# Shaping a minibinder for rice GSTU6

A phenylalanine at the end of a target helix was the landmark of this site, touched by two binder helices and the loop between them. The target was the probable glutathione S-transferase GSTU6 of rice, and the binder had 64 residues. All structures and binding effects described here were computed rather than measured.

Target sequence: MAGSGELKLLGVWSSPYAIRVRVVLNLKSLPYEYVEENLGDKSDLLLASNPVHKSVPVLLHAGRPVNESQVIVQYIDEVWPGGAGGRPSVMPSDPYERAVARFWAAYVDDKVRPAWLAILFGSKTEEERAAAVAQAVAALETLEGAFGECSKGKPFFGGDGVGFVDVVLGGYLGWFTAIDKLIGRRLIDPARTPALAAWEERFRATDAAKGVVPDDADKLLEFRQTLLRWSASKAK

Starting binder: SSFYDLLSLIVRAYDDEEEAVSAYFAFSFFYGGRGSEEDFEAAVEVFSRYFPELSEEEIRELLR

Modelled complex:
């Protein structure tokens, strides 16, 4: 029986990549055990389940590990396909539309991830931060165009419902809230990317995203400061 | 590699090795590769490049 067996997710509450998996599990109405990992003291289970990267997320399906958030999302969609039974699909059925969705998902991680990390961890001066922010904005402006083409006037990249690109980009929204507070303005700016700004509100309002996508900028910025203080603590 | 290139960008922003090490740990949490041997060796190489006054042994201890 496809879909039988216990689901366990090893993650971190603020990880964009773990958030993607949680959203898809919620979309599919799949019960799972969530295990919060401590990145300073990774569990034996995490190390055994992802020995190559030793990172989250890891989905354990009947004890068998699946690694990499975009791989995990597609695995869940294959084991619990849409249609019969009322579960939504994440991937389009048409092969060309699947290729386009995979292209934009890759674009997000190729262009948004480096900019996001540079803003949070690689920007020491205002000039460096402004450059990293400009890089993120340029990627989001490209994704504004992709939204128009993919959604075809519907609420999501996936059309009528949350699809693969929505999940991949949506994973960063918690940290975008923190960045907004850090830089004093909206990263997804309604004046520059109005369709993405409206989309963000719709995505966050979904039952799948509620309680999973972080919305407390202070908590996220405190978590960032904890990470940045870590090596100073070890220097003792 | 893309890990090497992005880490290089981040590390070069810091004059102080302690701050660079903190940034490395924070970056590694969200890049998803801090624990792999390949990423660790890349990090040692990046730090050797930007902190040439440190020995490889000193760098390995800091990034450990």
């Amino acid at each position: 029986m496809a879909g039988s067996g216990e689901l366990k997710l090893l993650g971190v509450w603020s990880s964009p990549y773990a958030i993607r998996v949680r959203v898809v599990l919620n979309l599919k109405s799949l019960p799972y055990e969530y295990v919060e990992e401590n990145l300073g003291d990774k569990s034996d289970l995490l190390l055994a389940s992802n020995p190559v990267h030793k990172s989250v997320p890891v989905l354990l399906h009947a004890g068998r590990p699946v690694n990499e958030s975009q791989v995990i999302v597609q695995y869940i969609d294959e084991v619990w396909p849409g249609g019969a039974g009322g579960r939504p699909s994440v991937m389009p059925s048409d092969p060309y539309e699947r290729a386009v969705a995979r292209f934009w998902a890759a674009y997000v991680d190729d262009k948004v991830r480096p900019a996001w990390l540079a803003i949070l961890f690689g920007s020491k001066t205002e000039e460096e931060r402004a450059a990293a922010v400009a890089q993120a904005v340029a990627a989001l402006e490209t994704l504004e165009g992709a939204f128009g083409e993919c959604s075809k006037g519907k609420p999501f990249f996936g059309g009528d419902g949350v699809g693969f690109v929505d999940v991949v980009l949506g994973g960063y929204l918690g940290w975008f809230t923190a960045i907004d507070k850090l830089i004093g303005r909206r990263l997804i700016d309604p004046a520059r990317t109005p369709a993405l700004a409206a989309w963000e509100e719709r995505f966050r309002a979904t039952d799948a995203a509620k309680g999973v996508v972080p919305d407390d900028a202070d908590k996220l910025l405190e978590f960032r400061q904890t990470l940045l203080r870590w090596s100073a603590s070890k220097a003792k | 590699s893309s890990f090497y290139d992005l880490l290089s960008l981040i590390v070069r922003a810091y004059d102080d090795e302690e701050e660079a090490v903190s940034a490395y740990f924070a970056f590694s949490f969200f890049y998803g590769g801090r624990g792999s041997e390949e990423d660790f060796e890349a990090a040692v190489e990046v730090f050797s490049r930007y902190f040439p006054e440190l020995s490889e042994e000193e760098i390995r201890e800091l990034l450990r």

That landmark, target Phe121, joined Trp116, Leu117, Trp175 and Leu227 in a hydrophobic pocket around binder Phe30. Every change below was made to the template, meaning the best binder so far.

## Design 1: Tyr14 to Ala, Glu19 to Asp, Ser22 to Asp, Phe25 to Tyr

Binder Tyr14 and Ser22 had hydrogen-bonded to the target backbone at Phe121 and Leu228, Glu19 had paired with target Lys124, and Phe25 had touched target Ser231. The changes were expected to weaken binding. Both hydrogen bonds vanished, a plausible cause, although binder Asp15 took over the salt bridge.

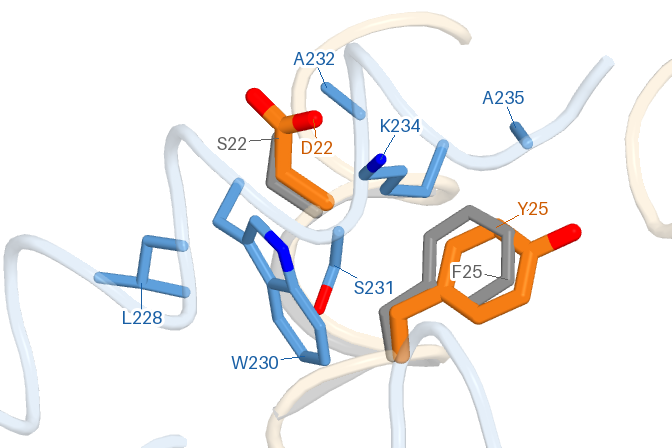
Ser22 to Asp and Phe25 to Tyr (old side chains gray, new orange) near target Leu228 and Ser231 (blue). The close-ups each come from a single predicted structure, whose polar contacts are dashed; a bond that most other predictions lack is treated as absent in the text.

## Design 2: Ala13 to Glu, Asp15 to Trp, Phe25 to Ser, Gly35 to Tyr

Of these binder residues, only Phe25 had made firm contact, with target Ser231. Predicted engagement fell sharply. The binder could not be placed reliably, leaving the cause open.

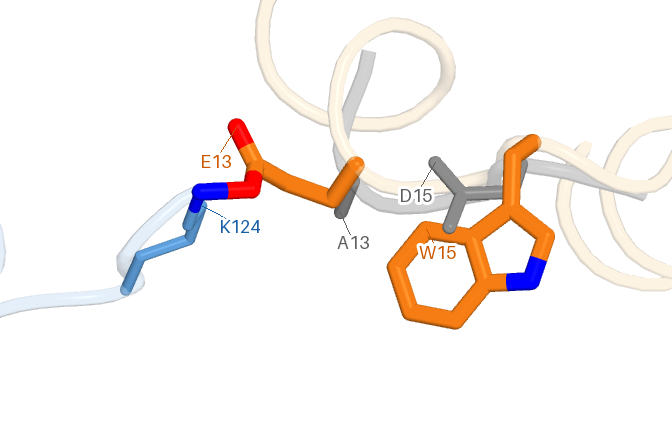
Ala13 to Glu and Asp15 to Trp near target Lys124, with the template overlaid on the new pose.

## Design 3: Glu18 to Val, Phe29 to Met, Phe30 to Tyr, Arg34 to Val

Binder Phe30 had filled the pocket, while Phe29 lay against target Leu39 and Leu227. Modelled recognition was poorer, with an uncertain pose. Burying a hydroxyl at position 30 may have been costly, but that change was never tested alone.

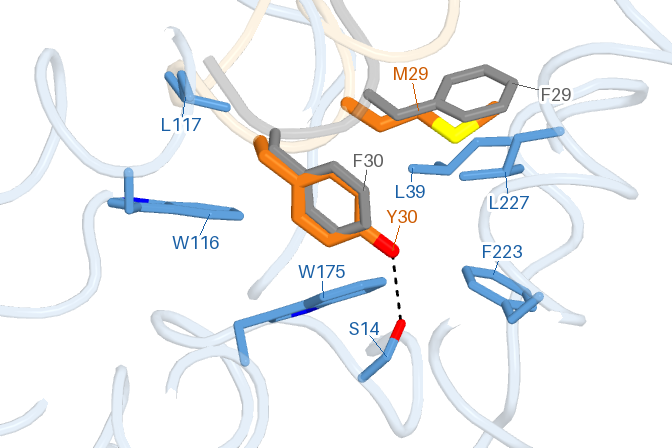
Phe30 to Tyr and Phe29 to Met near target Leu39, Trp116 and Trp175.

## Design 4: Ala13 to Pro

Binder Ala13 had grazed target Gly122, Lys124 and Glu128. Proline was expected to leave binding about as it was. Its ring rested against all three, perhaps offset by strain at the helix end, and alanine stayed.

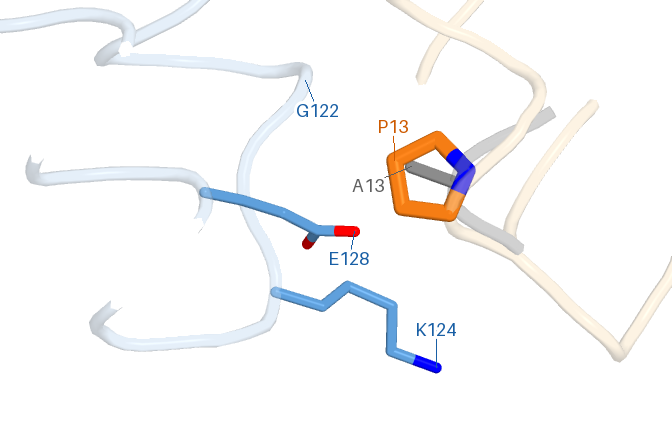
Ala13 to Pro beside target Gly122, Lys124 and Glu128.

## Design 5: Tyr14 to Arg, Ser28 to Glu, Gly35 to Leu, Leu62 to Phe

Among these, only binder Tyr14 had held the target, at Phe121 and Lys124. Computed engagement was greatly reduced. No dependable structure emerged to show which change mattered.

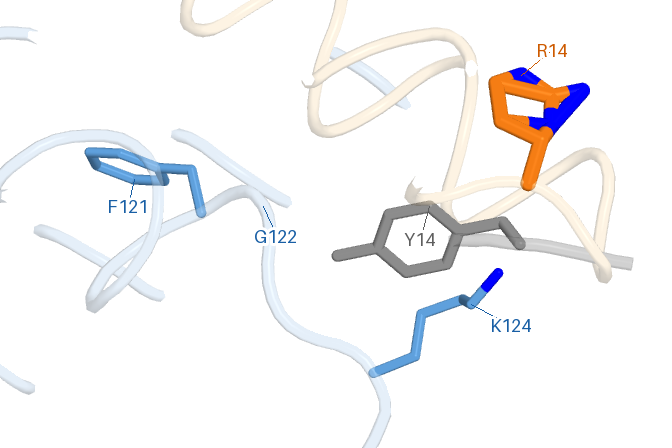
Tyr14 to Arg near target Phe121 and Lys124.

## Design 6: Ala13 to Tyr

Binder Ala13 had sat just within reach of the target loop around Gly122. In the tyrosine variant, predicted recognition was poorer and placement doubtful. Since compact proline was tolerated, tyrosine may have been too bulky.

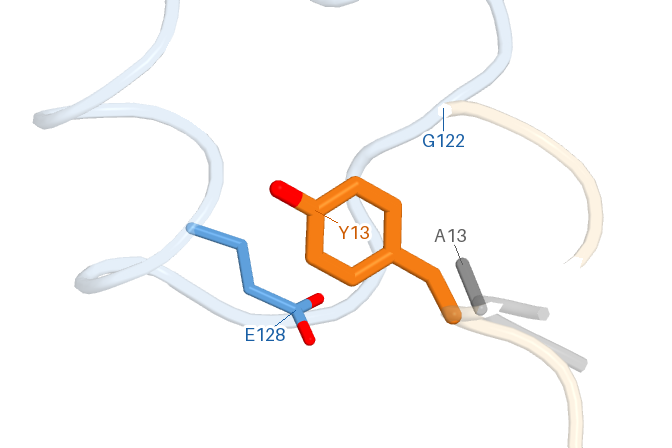
Ala13 to Tyr near target Gly122 and Glu128.

## Design 7: Glu18 to Ile, Gly32 to Tyr, Arg34 to Leu, Ser36 to Leu

The backbone of binder Gly32 had hydrogen-bonded to target Ser55, and Arg34 had faced the like charge of target Lys42. The changes were expected to weaken binding. The pose was unresolved, but losing glycine's flexibility may have outweighed any relief from repulsion.

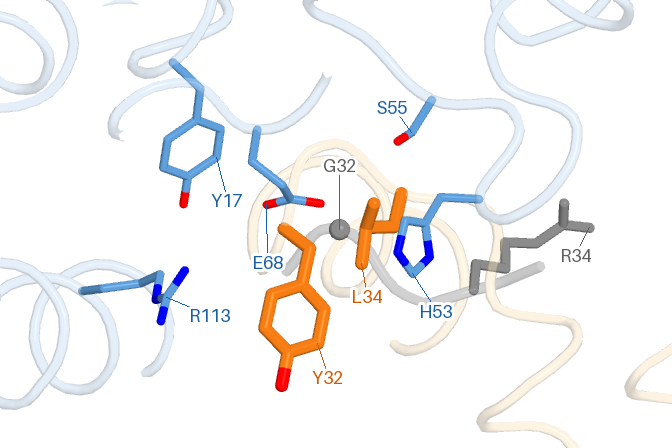
Arg34 to Leu and Gly32 to Tyr near target His53 and Ser55, with the template overlaid.

## Design 8: Glu19 to Trp, Vals21 to Tyr, Ala23 to Val, Gly33 to Gln

Binder Glu19 had formed a salt bridge with target Lys124, while the others only skimmed the surface. Predicted engagement dropped steeply, and no clear pose remained. Every replacement was larger, so crowding was one possibility.

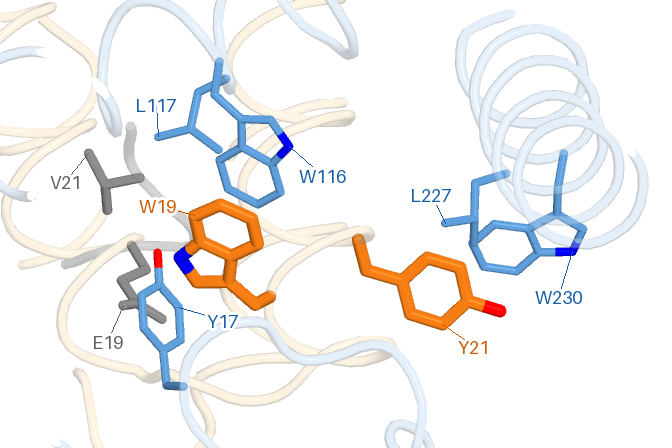
Glu19 to Trp and Val21 to Tyr near target Trp116 and Trp230, with the template overlaid.

## Design 9: Phe29 to Val

Binder Phe29 had leaned on target Leu39 and Leu227. With valine, modelled recognition was slightly better, and this design became the template. Valine kept both partners, and binder Ser22 gained contact with target Ser231 and Ala232, suggesting that the helix had settled closer.

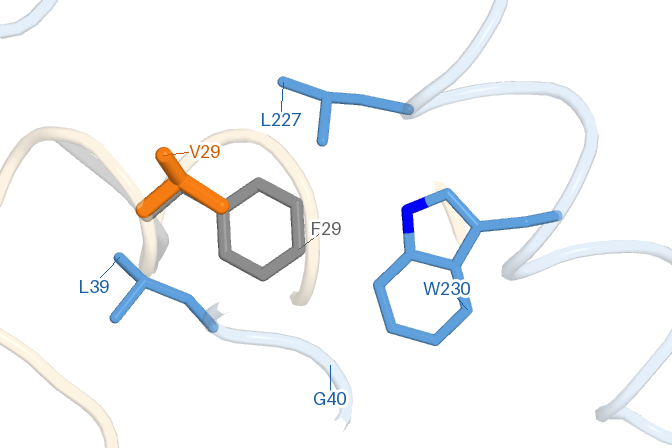
Phe29 to Val beside target Leu39 and Leu227.

## Design 10: Tyr14 to Arg, Val29 to Phe, Gly35 to Ile, Tyr50 to Leu

Binder Tyr14 had touched target Phe121 and Lys124, and Val29 had touched target Leu39 and Leu227. Binding was expected to stay about the same, so the template stood. In a shifted pose, binder Arg14 kept the hydrogen bond and Phe29 reached target Val12 and Ser15, but Glu19 lost its salt bridge. Gains and losses may have cancelled.

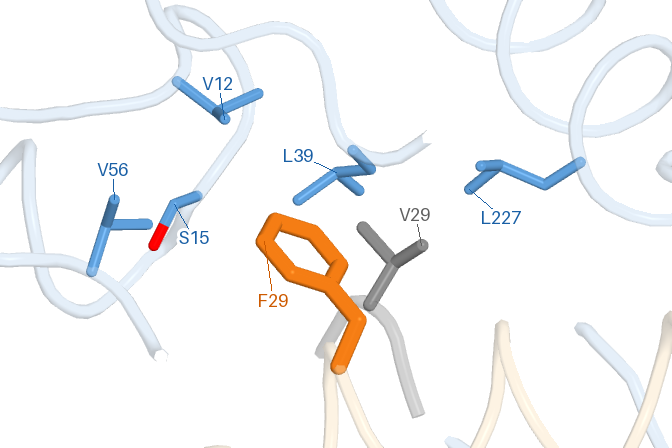
Val29 to Phe near target Val12, Ser15 and Leu39.

## Design 11: Glu18 to Val, Phe25 to Tyr, Phe27 to Val, Leu62 to Trp

Binder Phe25 and Phe27 had rested on target Ser231 and Leu117, respectively. Computed engagement was far lower. The resulting structure was too uncertain to explain why.

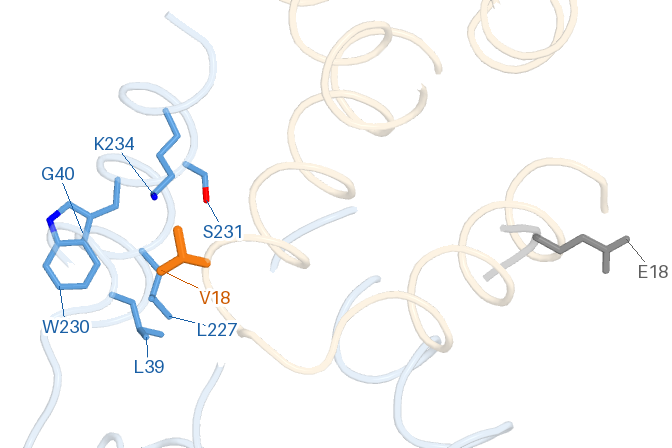
Glu18 to Val near target Leu39 and Trp230, with the template overlaid.

## Design 12: Ser22 to Leu

Binder Ser22 had hydrogen-bonded to the target backbone at Leu228 and Ala232. In the leucine variant, predicted recognition was much poorer, without a credible pose. Leucine's side chain could not make those bonds and probably did not fit between the helices.

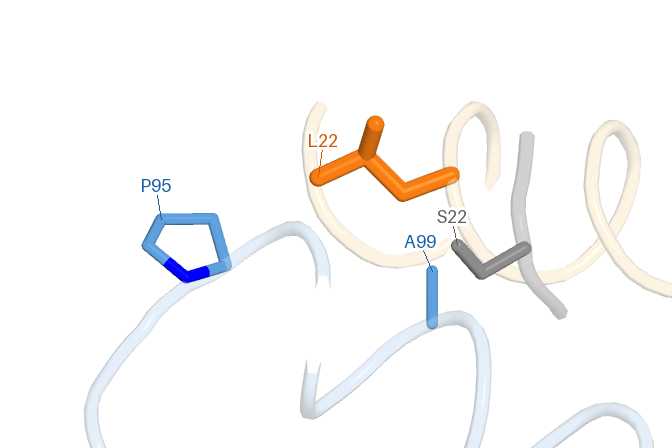
Ser22 to Leu with target Pro95 and Ala99, the template overlaid on the new pose.

## Design 13: Leu9 to Lys, Ile10 to Val, Ser22 to Gly, Val29 to Phe

Binder Leu9 and Ile10 had touched target Ala118 and Phe121, while Ser22 and Val29 met the target helix carrying Leu227 and Leu228. Together, the changes were expected to improve binding greatly, and all entered the template.

Binder Phe29 now nestled among target Val12, Ser15, Leu39 and Val56. Lys9 met target Gly122, Val10 kept target Phe121, and Tyr14 reached target Leu228. Gly22 gave up serine's hydrogen bonds but may have let the binder reseat itself, although its share was not isolated.

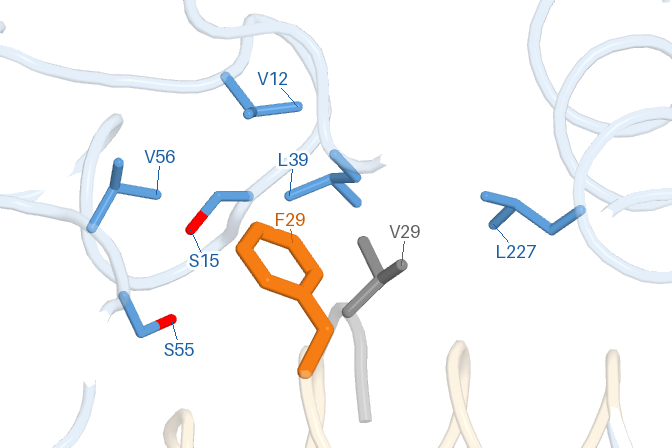
Val29 to Phe among target Val12, Ser15, Leu39 and Val56.

## Design 14: Arg12 to Gly, Asp16 to Ser, Arg34 to Ser, Asp39 to Glu

Binder Arg12 had paired with target Glu128, and the others had made little or no contact. Predicted engagement rose slightly, making this the template. The contacts did not explain the gain: that salt bridge disappeared, and binder Phe27 left target Leu117.

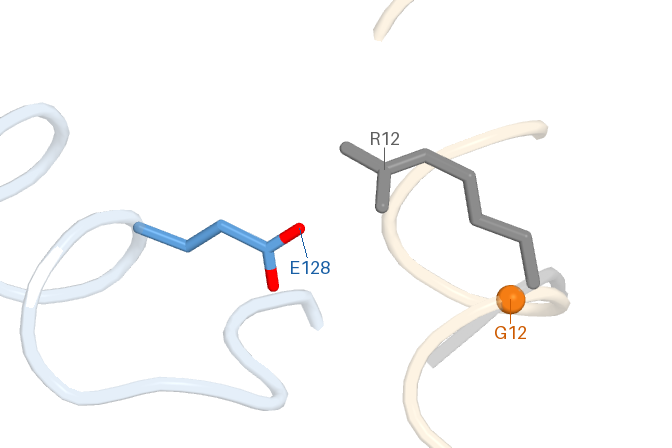
Arg12 to Gly near target Glu128.

## Design 15: Lys9 to Leu, Val10 to Ile, Gly22 to Ser, Leu54 to Val

Binder Lys9 and Val10 had touched target Gly122 and Phe121, Gly22 had brushed target Leu227 and Leu228, and Leu54 had no steady partner. Modelled recognition was much poorer. Ser22 hydrogen-bonded to the backbone of target Trp230, but binder Tyr14 lost its packing against target Phe121, and Asp15 its salt bridge to target Lys124. Added bulk at positions 10 and 22 may have displaced that binder loop.

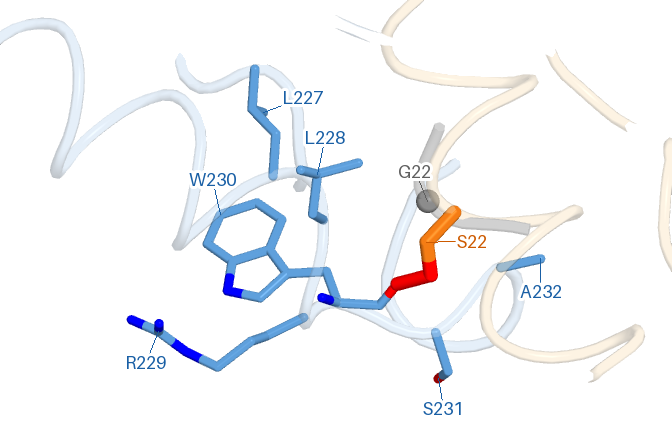
Gly22 to Ser beside target Leu228 and Trp230.

## Design 16: Glu18 to His, Val21 to Tyr, Gly22 to Gln, Ala23 to Trp

Binder Glu18, Gly22 and Ala23 had lightly touched target Leu228, while Val21 had no lasting contact. The changes were expected to weaken binding severely. No trustworthy pose emerged, though crowding between the helices again seemed plausible.

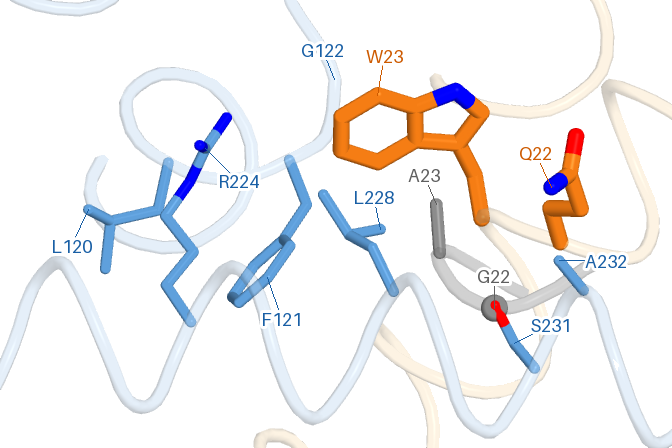
Gly22 to Gln and Ala23 to Trp near target Phe121, Arg224 and Leu228.

## What the target wanted

Design 14 was the best predicted binder. It differed from the start by Lys9, Val10, Gly12, Ser16, Gly22, Ser34 and Glu39.

Final binder: SSFYDLLSKVVGAYDSEEEAVGAYFAFSFFYGGSGSEEEFEAAVEVFSRYFPELSEEEIRELLR

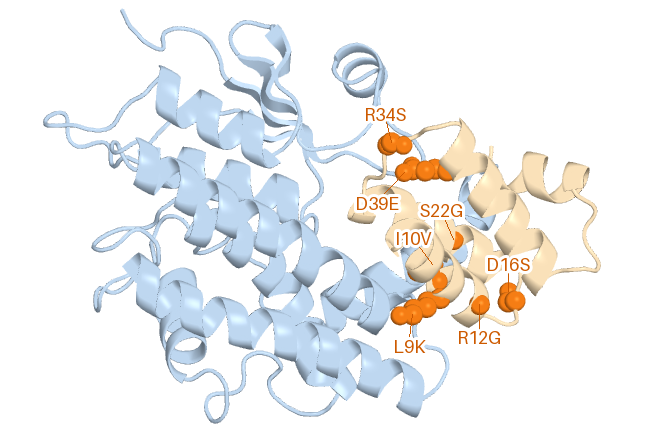
The final complex, with the target pale blue, the binder pale orange and side chains differing from the start as orange spheres.

The predictions favored aromatic binder anchors: Phe30 in the target's Trp116 and Trp175 pocket, Phe29 against target Leu39 and Val56, and Tyr14 hydrogen-bonded to target Phe121 and Arg224. Position 29 depended on context, since valine did slightly better in the starting binder. Nonpolar Leu6, Val10 and Ala26, along with Tyr31, covered the target helix ending at Phe121, and acidic Asp15 paired with target Lys124.

The predictions also favored small residues where the chains approached closely, with alanine at binder position 13 and glycine at 22, the latter alongside Lys9 and Val10. Bulky side chains at 13 or 22 were the clearest things to avoid.